Designing a minibinder for a CMP/dCMP-type deaminase domain-containing protein

The starting design is a 63-residue minibinder whose first strand lies along a strand of its target, a CMP/dCMP-type deaminase domain-containing protein.

Target sequence: MNLIRLAIRQAVRSQCRHRVGAVLAAGSRVVVASSNKYRNSPLIDHRNSTFHAEDAALRRARGAPVSMVFVARVNAACVPMLARPCPRCVDRLSQAGVLRAYYTAGPNTVEVLEIPPLRSRTGSA

Starting design: QMRIYNDWDKGIAVSVSKDKNGRIVIKIKEGPDEIIEYYNEEILKKLSPAERKFVLESVKIMQ

Backbone model:
């Protein structure tokens, strides 16, 4: 439950225009906590050159087992706002074994997305 | 489907979800105490105005 608060703290630390934080967990155990980050490059528009917090967290997890993700976004006043993972991030989370995503949906609101397991993963078990 | 309202100052969490039969379930957690009931008008009277608004909104979304 309090892992959404950790994701909010990660979002607060982001220096991007869209401030997002993500926490990957195995059960109740935190595996990774990360925020979206700018990339330094002279050829990249920094306003649009960000990693999604979910992608950054997945890269840092390096294949460690995970089952849940907590995603938060904050506005300039550090107030939580909608952070529903995009379809591409949902696919990547599913491939990593994440079955459930909790995300901020407003200042006091969290929504839960159930992520079905991959079909090939059930066949390999 | 599940939606959760967190009253951070009071340490209360109210969740709204559907069970396997499509019935709306309300869970109110305050520290170690937990109440789980099917949605009904009496449970609304136990909620703060903000919690009640959240529950009514969630029920409408889940229909």
């Amino acid at each position: 439950m309090n892992l959404i608060r950790l994701a909010i703290r990660q979002a607060v630390r982001s220096q991007c225009r869209h401030r997002v934080g993500a926490v990957l967990a195995a059960g109740s155990r935190v595996v990774v906590a990360s925020s979206n980050k700018y990339r330094n490059s002279p050829l990249i528009d920094h306003r649009n050159s960000t990693f999604h917090a979910e992608d950054a967290a997945l890269r840092r997890a390096r294949g460690a087992p995970v089952s849940m993700v907590f995603v938060a976004r904050v506005n300039a006043a550090c107030v939580p706002m909608l952070a529903r993972p995009c379809p591409r991030c949902v696919d990547r989370l599913s491939q990593a074994g994440v079955l459930r995503a909790y995300y901020t949906a407003g200042p006091n609101t969290v929504e839960v997305l159930e992520i079905p397991p991959l079909r090939s993963r059930t066949g390999s078990a | 489907q599940m939606r959760i309202y967190n009253d951070w100052d009071k340490g209360i969490a109210v969740s709204v979800s559907k069970d396997k039969n499509g019935r709306i379930v309300i869970k109110i957690k305050e520290g170690p105490d937990e109440i789980i009931e099917y949605y009904n008008e009496e449970i609304l009277k136990k909620l703060s105005p903000a919690e009640r608004k959240f529950v009514l909104e969630s029920v409408k979304i889940m229909q």

Binder Met2, Ile4 and Asn6 form backbone hydrogen bonds with target Val112, Val110 and Asn108, respectively. Binder Arg3 makes a salt bridge with target Glu111, and binder Trp8, in a loop, rests against Ile4 and Arg5 of a target helix.

All structures and outcomes here come from computation, not from experiment. Each variant is built on, and compared with, the working design, the best so far. Swaps always refer to binder residues.

1. Q: What does Ile4Val/Trp8Phe do, given that binder Ile4 touches target Tyr102 and Val110, and Trp8 the target helix? A: The modelled interface deteriorates sharply, and no reliable binding arrangement emerges. Both swaps shrink a hydrophobic side chain, which may loosen the packing, but their effects cannot be separated.

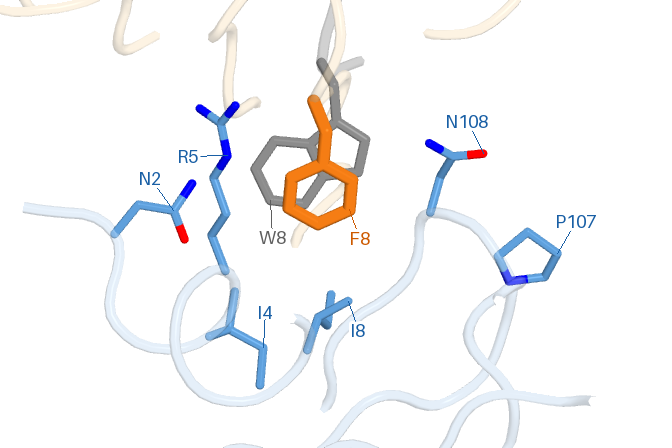
Trp8Phe, with the old side chain in gray, the new one in orange and target residues, including Ile4, Arg5 and Ile8, in blue. The close-ups each come from a single predicted structure, whose polar contacts are dashed; the text counts only contacts that most of the models share.

2. Q: Binder Asn6 hydrogen-bonds through its backbone to target Asn108. How does Asn6Ile fare? A: Predicted affinity rises greatly, and this becomes the working design. The bonds to Asn108 persist, and binder Trp8 gains a hydrogen bond to the backbone of target Pro107. Isoleucine, branched close to the backbone, favors strands more than asparagine does, so it may steady this strand and the loop beyond.

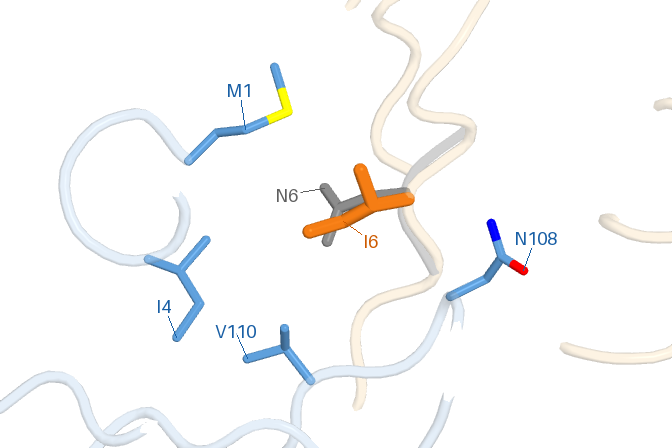
Asn6Ile beside target Met1, Ile4, Asn108 and Val110.

3. Q: What follows from Ile6Tyr, at the same position opposite target Asn108? A: The variant is inferior by the score. Tyrosine keeps the hydrogen bonds and also reaches target Ile4 and Val110. The extra contact brings no net benefit, perhaps because the ring fits awkwardly.

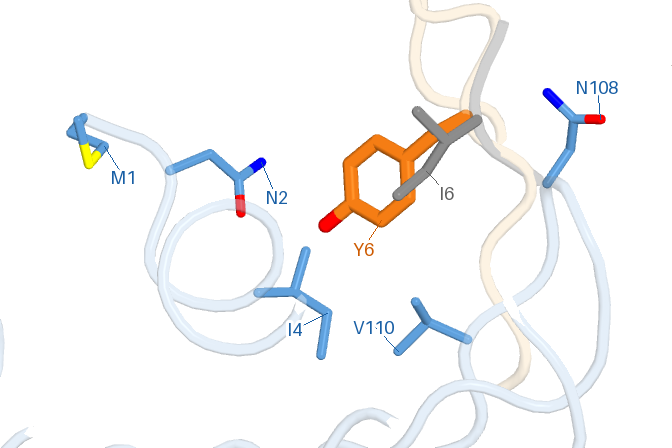
Ile6Tyr near target Ile4, Asn108 and Val110.

4. Q: Phe54, in the binder's second helix, leans on target Thr109. What is the effect of Phe54Lys? A: It is computed to be highly unfavorable, and the binder cannot be placed with confidence. A flexible, charged chain probably replaces the ring poorly, whether against Thr109 or within the binder's own fold.

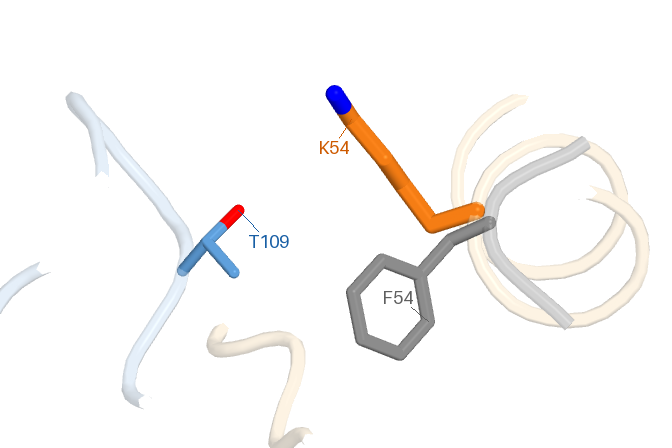
Phe54Lys beside target Thr109.

5. Q: Binder Met2 lies against target Val112, while Trp8 now touches target Arg5 and Ile8 and bonds to Pro107. What comes of Met2Ile/Trp8Gln? A: Predicted affinity falls steeply, with no dependable model of the complex. Losing the broad tryptophan ring is a plausible cause, though this pair cannot apportion the effect.

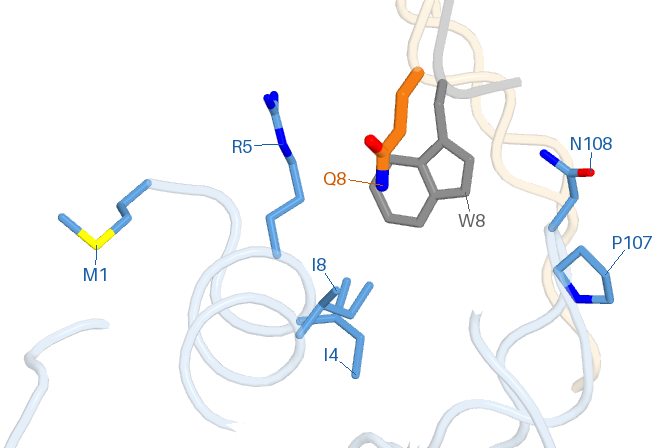
Trp8Gln near target Arg5, Ile8 and Pro107.

6. Q: How does Ile4Val/Gly11Ile turn out, where binder Ile4 meets target Tyr102 and Val110, and Gly11 has no stable target contact? A: The variant is far inferior by the score, and its placement is uncertain. Valine may underfill the site, or isoleucine may strain the fold where glycine sat. Both variants containing Ile4Val have fared badly, but neither isolates it.

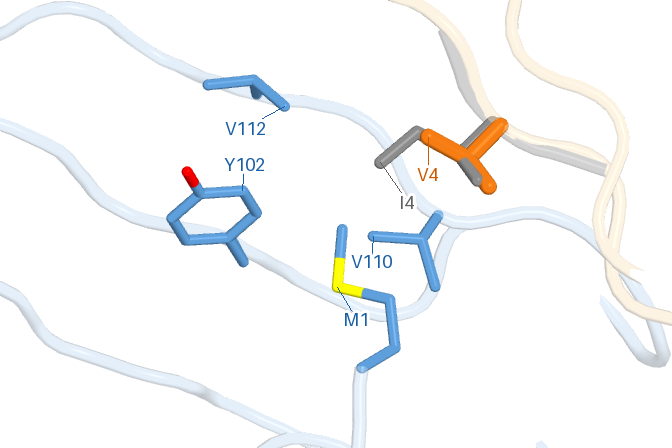
Ile4Val near target Tyr102, Val110 and Val112.

7. Q: What about Ile4Thr alone, at this same contact with target Tyr102 and Val110? A: The modelled interface deteriorates greatly. Threonine keeps the backbone bond and packing with Val110 but loses Tyr102. New contacts, from binder Ile6 to target Val110 and binder Ala13 to target Met1, do not compensate. A short, polar side chain seems ill suited to this hydrophobic patch.

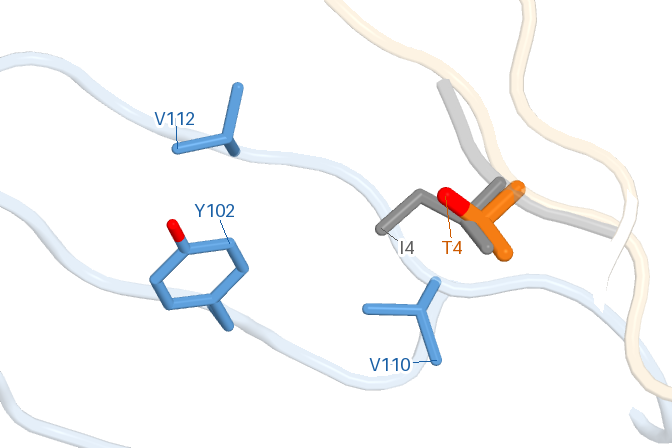
Ile4Thr near target Tyr102, Val110 and Val112.

8. Q: Binder Ile6 pairs with target Asn108. What happens with Ile6Phe? A: Predicted affinity falls. The ring adds packing on target Ile4 and Val110 and the Asn108 bonds survive, but binder Trp8 loses its contact with target Ile8 and its bond to Pro107. The ring may disturb the neighboring loop.

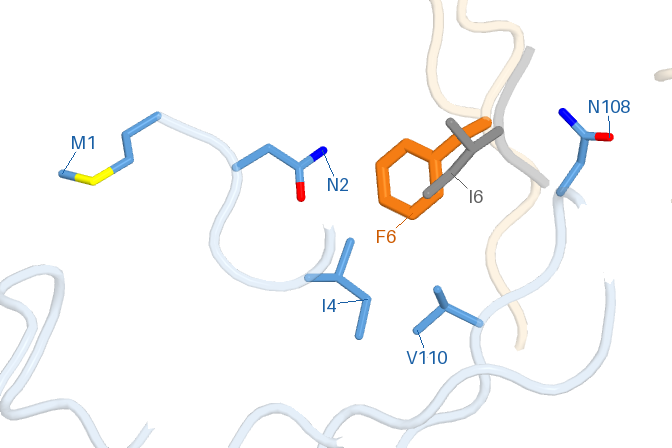
Ile6Phe near target Ile4, Asn108 and Val110.

9. Q: What does Trp8Gln do by itself, where the binder touches target Arg5, Ile8 and Pro107? A: The swap is computed to be strongly unfavorable. Glutamine only grazes Arg5, and the other contacts vanish. Although it can donate hydrogen bonds, it apparently cannot replace a flat ring that both covers the helix and bonds to the target backbone.

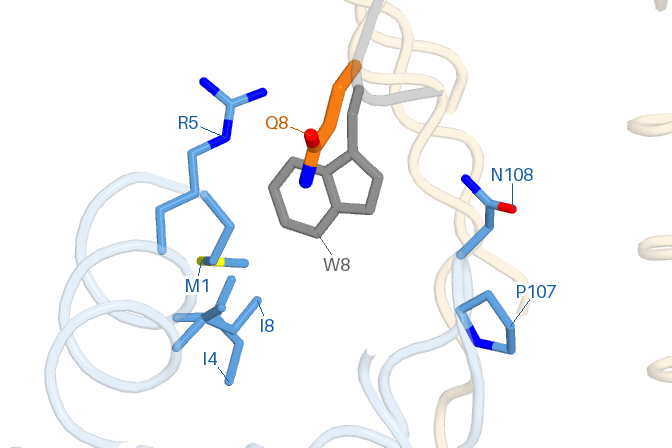
Trp8Gln near target Arg5, Ile8 and Pro107.

10. Q: Binder Arg3 forms a salt bridge with target Glu111, and Asp7 brushes target Asn108. How does Arg3Tyr/Asp7Asn compare? A: It is inferior by the score. Tyrosine rests on Glu111 without pairing charges, and Asn7 makes no lasting target contact. The missing salt bridge is a likely cause, though either swap could contribute.

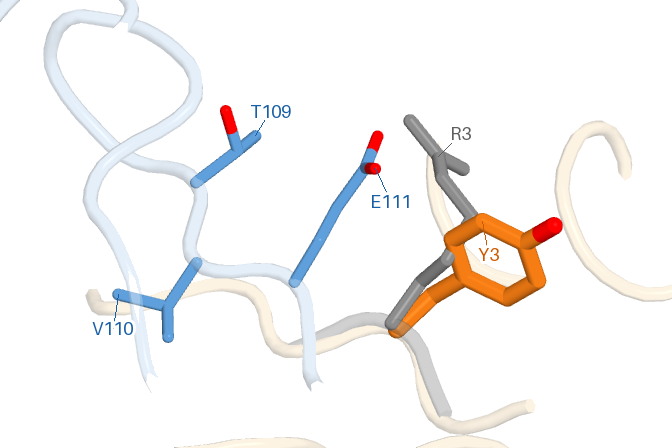
Arg3Tyr beside target Thr109, Val110 and Glu111.

11. Q: And Arg3Ile alone, at the same salt bridge with target Glu111? A: Predicted affinity falls sharply. Isoleucine touches Glu111 but offers its carboxylate no partner. With both uncharged replacements losing ground, positive charge appears to matter here.

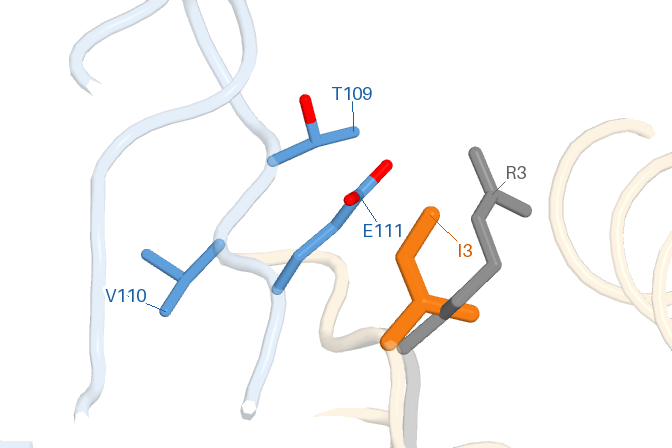
Arg3Ile beside target Thr109, Val110 and Glu111.

12. Q: What is the result of Ile6His, where the binder's backbone bonds to target Asn108? A: The modelled interface deteriorates severely. Histidine keeps those bonds and touches target Ile4 and Val110, as the other rings did. The contacts do not explain the larger loss, but a polar ring may sit especially poorly among hydrophobic neighbors.

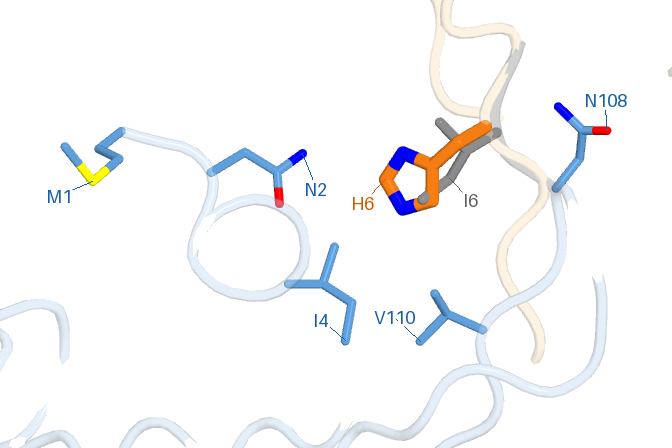
Ile6His near target Ile4, Asn108 and Val110.

13. Q: Neither Lys18, in the binder's second strand, nor Leu56, in its second helix, has a steady hold on the target. What does Lys18Pro/Leu56Glu bring? A: The modelled interface improves, and both swaps enter the working design. Neither new residue engages the target, so contacts do not explain the gain. An effect on the binder's fold or charge is possible, and neither swap can be credited alone.

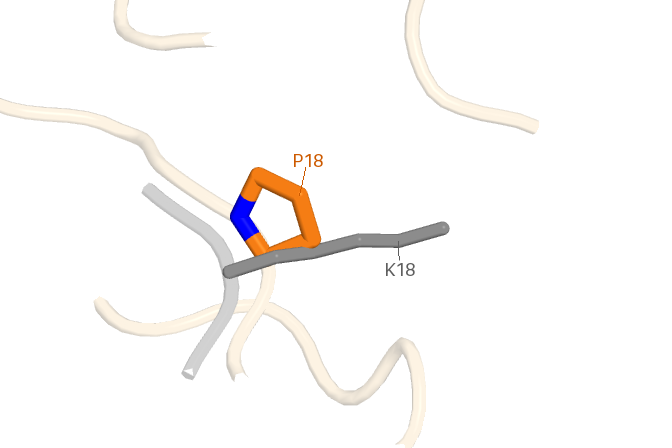
Lys18Pro, with no target residue close enough to be drawn.

14. Q: Binder Gln1 lightly touches target Val112. What does Gln1Asn do? A: Predicted affinity is about the same, so the working design stands. Asparagine skims target Val112 and Glu114, contacts probably too slight to matter.

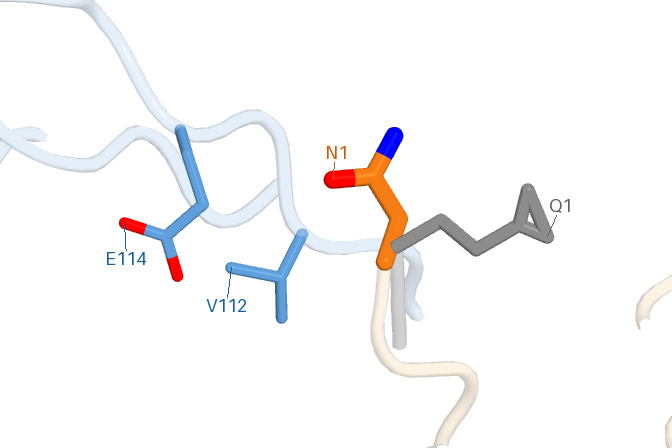
Gln1Asn near target Val112 and Glu114.

15. Q: What about Gln1Asn/Ala13Thr, where binder Gln1 grazes target Val112 and Ala13 grazes target Met1? A: The variant is roughly level by the score and is not kept. Asn1 remains at the fringe of Val112, while Thr13 sits more firmly against Met1. That contact with the target's chain end seems to add little.

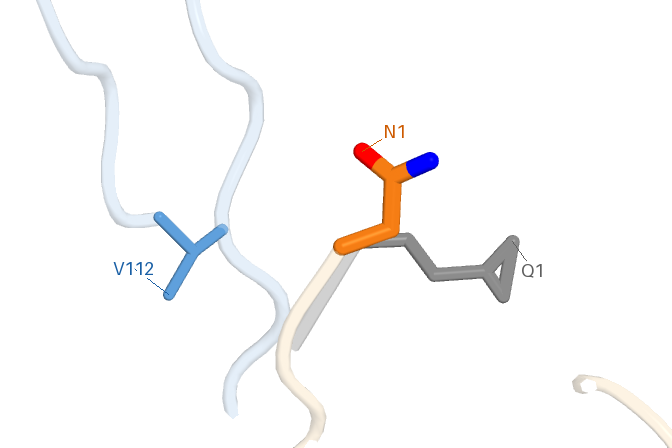
Gln1Asn near target Val112.

16. Q: Ser17, in the binder's second strand, makes no stable target contact. How does Ser17Tyr fare? A: The swap is computed to be neutral and is set aside. Tyrosine finds no partner on the target either, which probably explains the lack of effect.

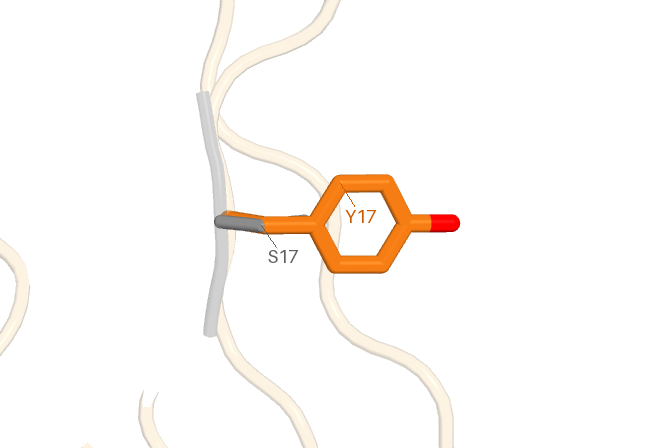
Ser17Tyr, with no target residue close enough to be drawn.

17. Q: What follows from Asp9Glu, at a binder loop position with no lasting target contact? A: The modelled interface is essentially unchanged, and Asp9 stays. Glutamate carries the same charge and likewise does not engage the target.

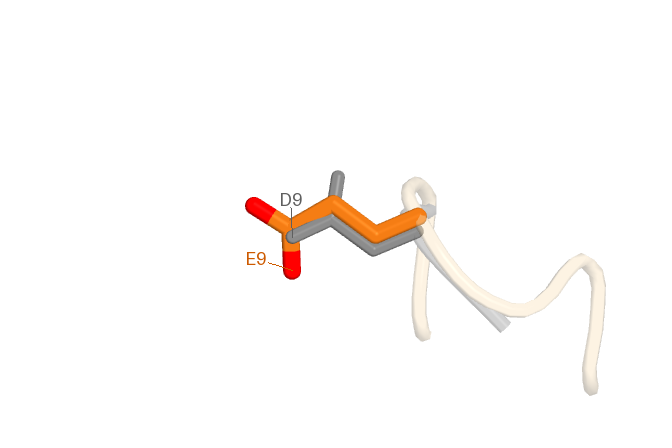
Asp9Glu, with no target residue close enough to be drawn.

18. Q: In the current working design, binder Ile6 touches target Met1 as well as bonding to Asn108. What does Ile6Phe do here? A: Predicted affinity falls, as before. Phenylalanine trades Met1 for target Ile4 and Val110, and binder Trp8 again loses target Ile8 and Pro107. The repeat supports the idea that this ring unsettles the tryptophan.

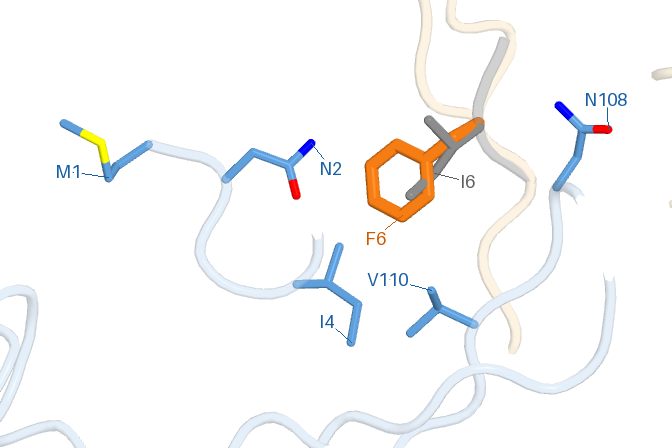
Ile6Phe near target Met1, Ile4, Asn108 and Val110.

19. Q: Binder Ile4 sits against target Tyr102 and Val110. What is the effect of Ile4Tyr? A: The swap is computed to be unfavorable. Tyrosine retains those contacts and the backbone bond and adds target Met1 and Val112, while binder Ile6 gains target Val110. Nothing lost explains the decline, but alongside the smaller replacements it suggests that a close fit counts for more than reach.

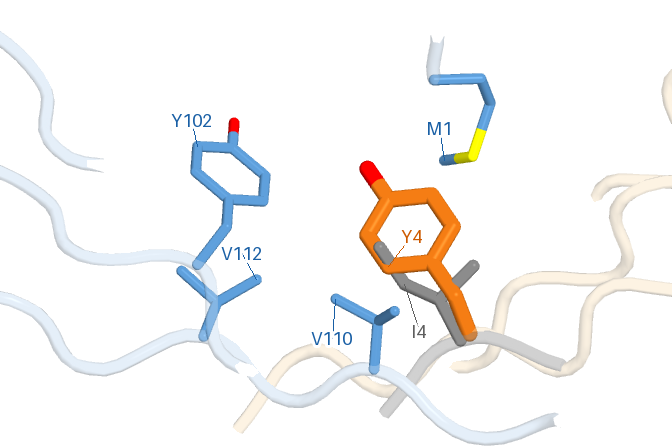
Ile4Tyr among target Met1, Tyr102, Val110 and Val112.

The best design overall carries Asn6Ile/Lys18Pro/Leu56Glu. It is far superior to the start by the score, and its interface is modelled with confidence.

Final design: QMRIYIDWDKGIAVSVSPDKNGRIVIKIKEGPDEIIEYYNEEILKKLSPAERKFVEESVKIMQ

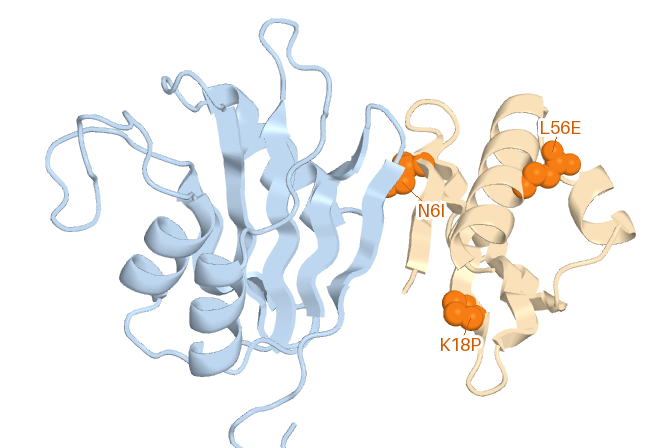
The final complex, with the target in pale blue, the binder in pale orange and the side chains that differ from the start as orange spheres.

For this target, the predictions favor a binder strand whose positions 2, 4 and 6 pair through their backbones with target Val112, Val110 and Asn108. Along that strand, they favor positively charged arginine at 3 facing target Glu111, a medium-sized hydrophobic isoleucine at 4 against target Tyr102 and Val110, and a strand-forming isoleucine at 6. Binder Met2 and Tyr5 add packing on target Val112 and Asn108, though neither is varied alone. Beyond the strand, they favor tryptophan at 8, covering target Arg5 and Ile8 and bonding to Pro107, and phenylalanine at 54 against target Thr109. Binder Pro18 and Glu56 are favored as a pair, for reasons unclear, while the swaps tried at 1, 9, 13 and 17 make little difference.

The predictions argue against uncharged residues at binder position 3, threonine or tyrosine at 4, rings at 6, glutamine at 8 and lysine at 54. At positions 4 and 6, touching more target residues does not by itself raise predicted affinity.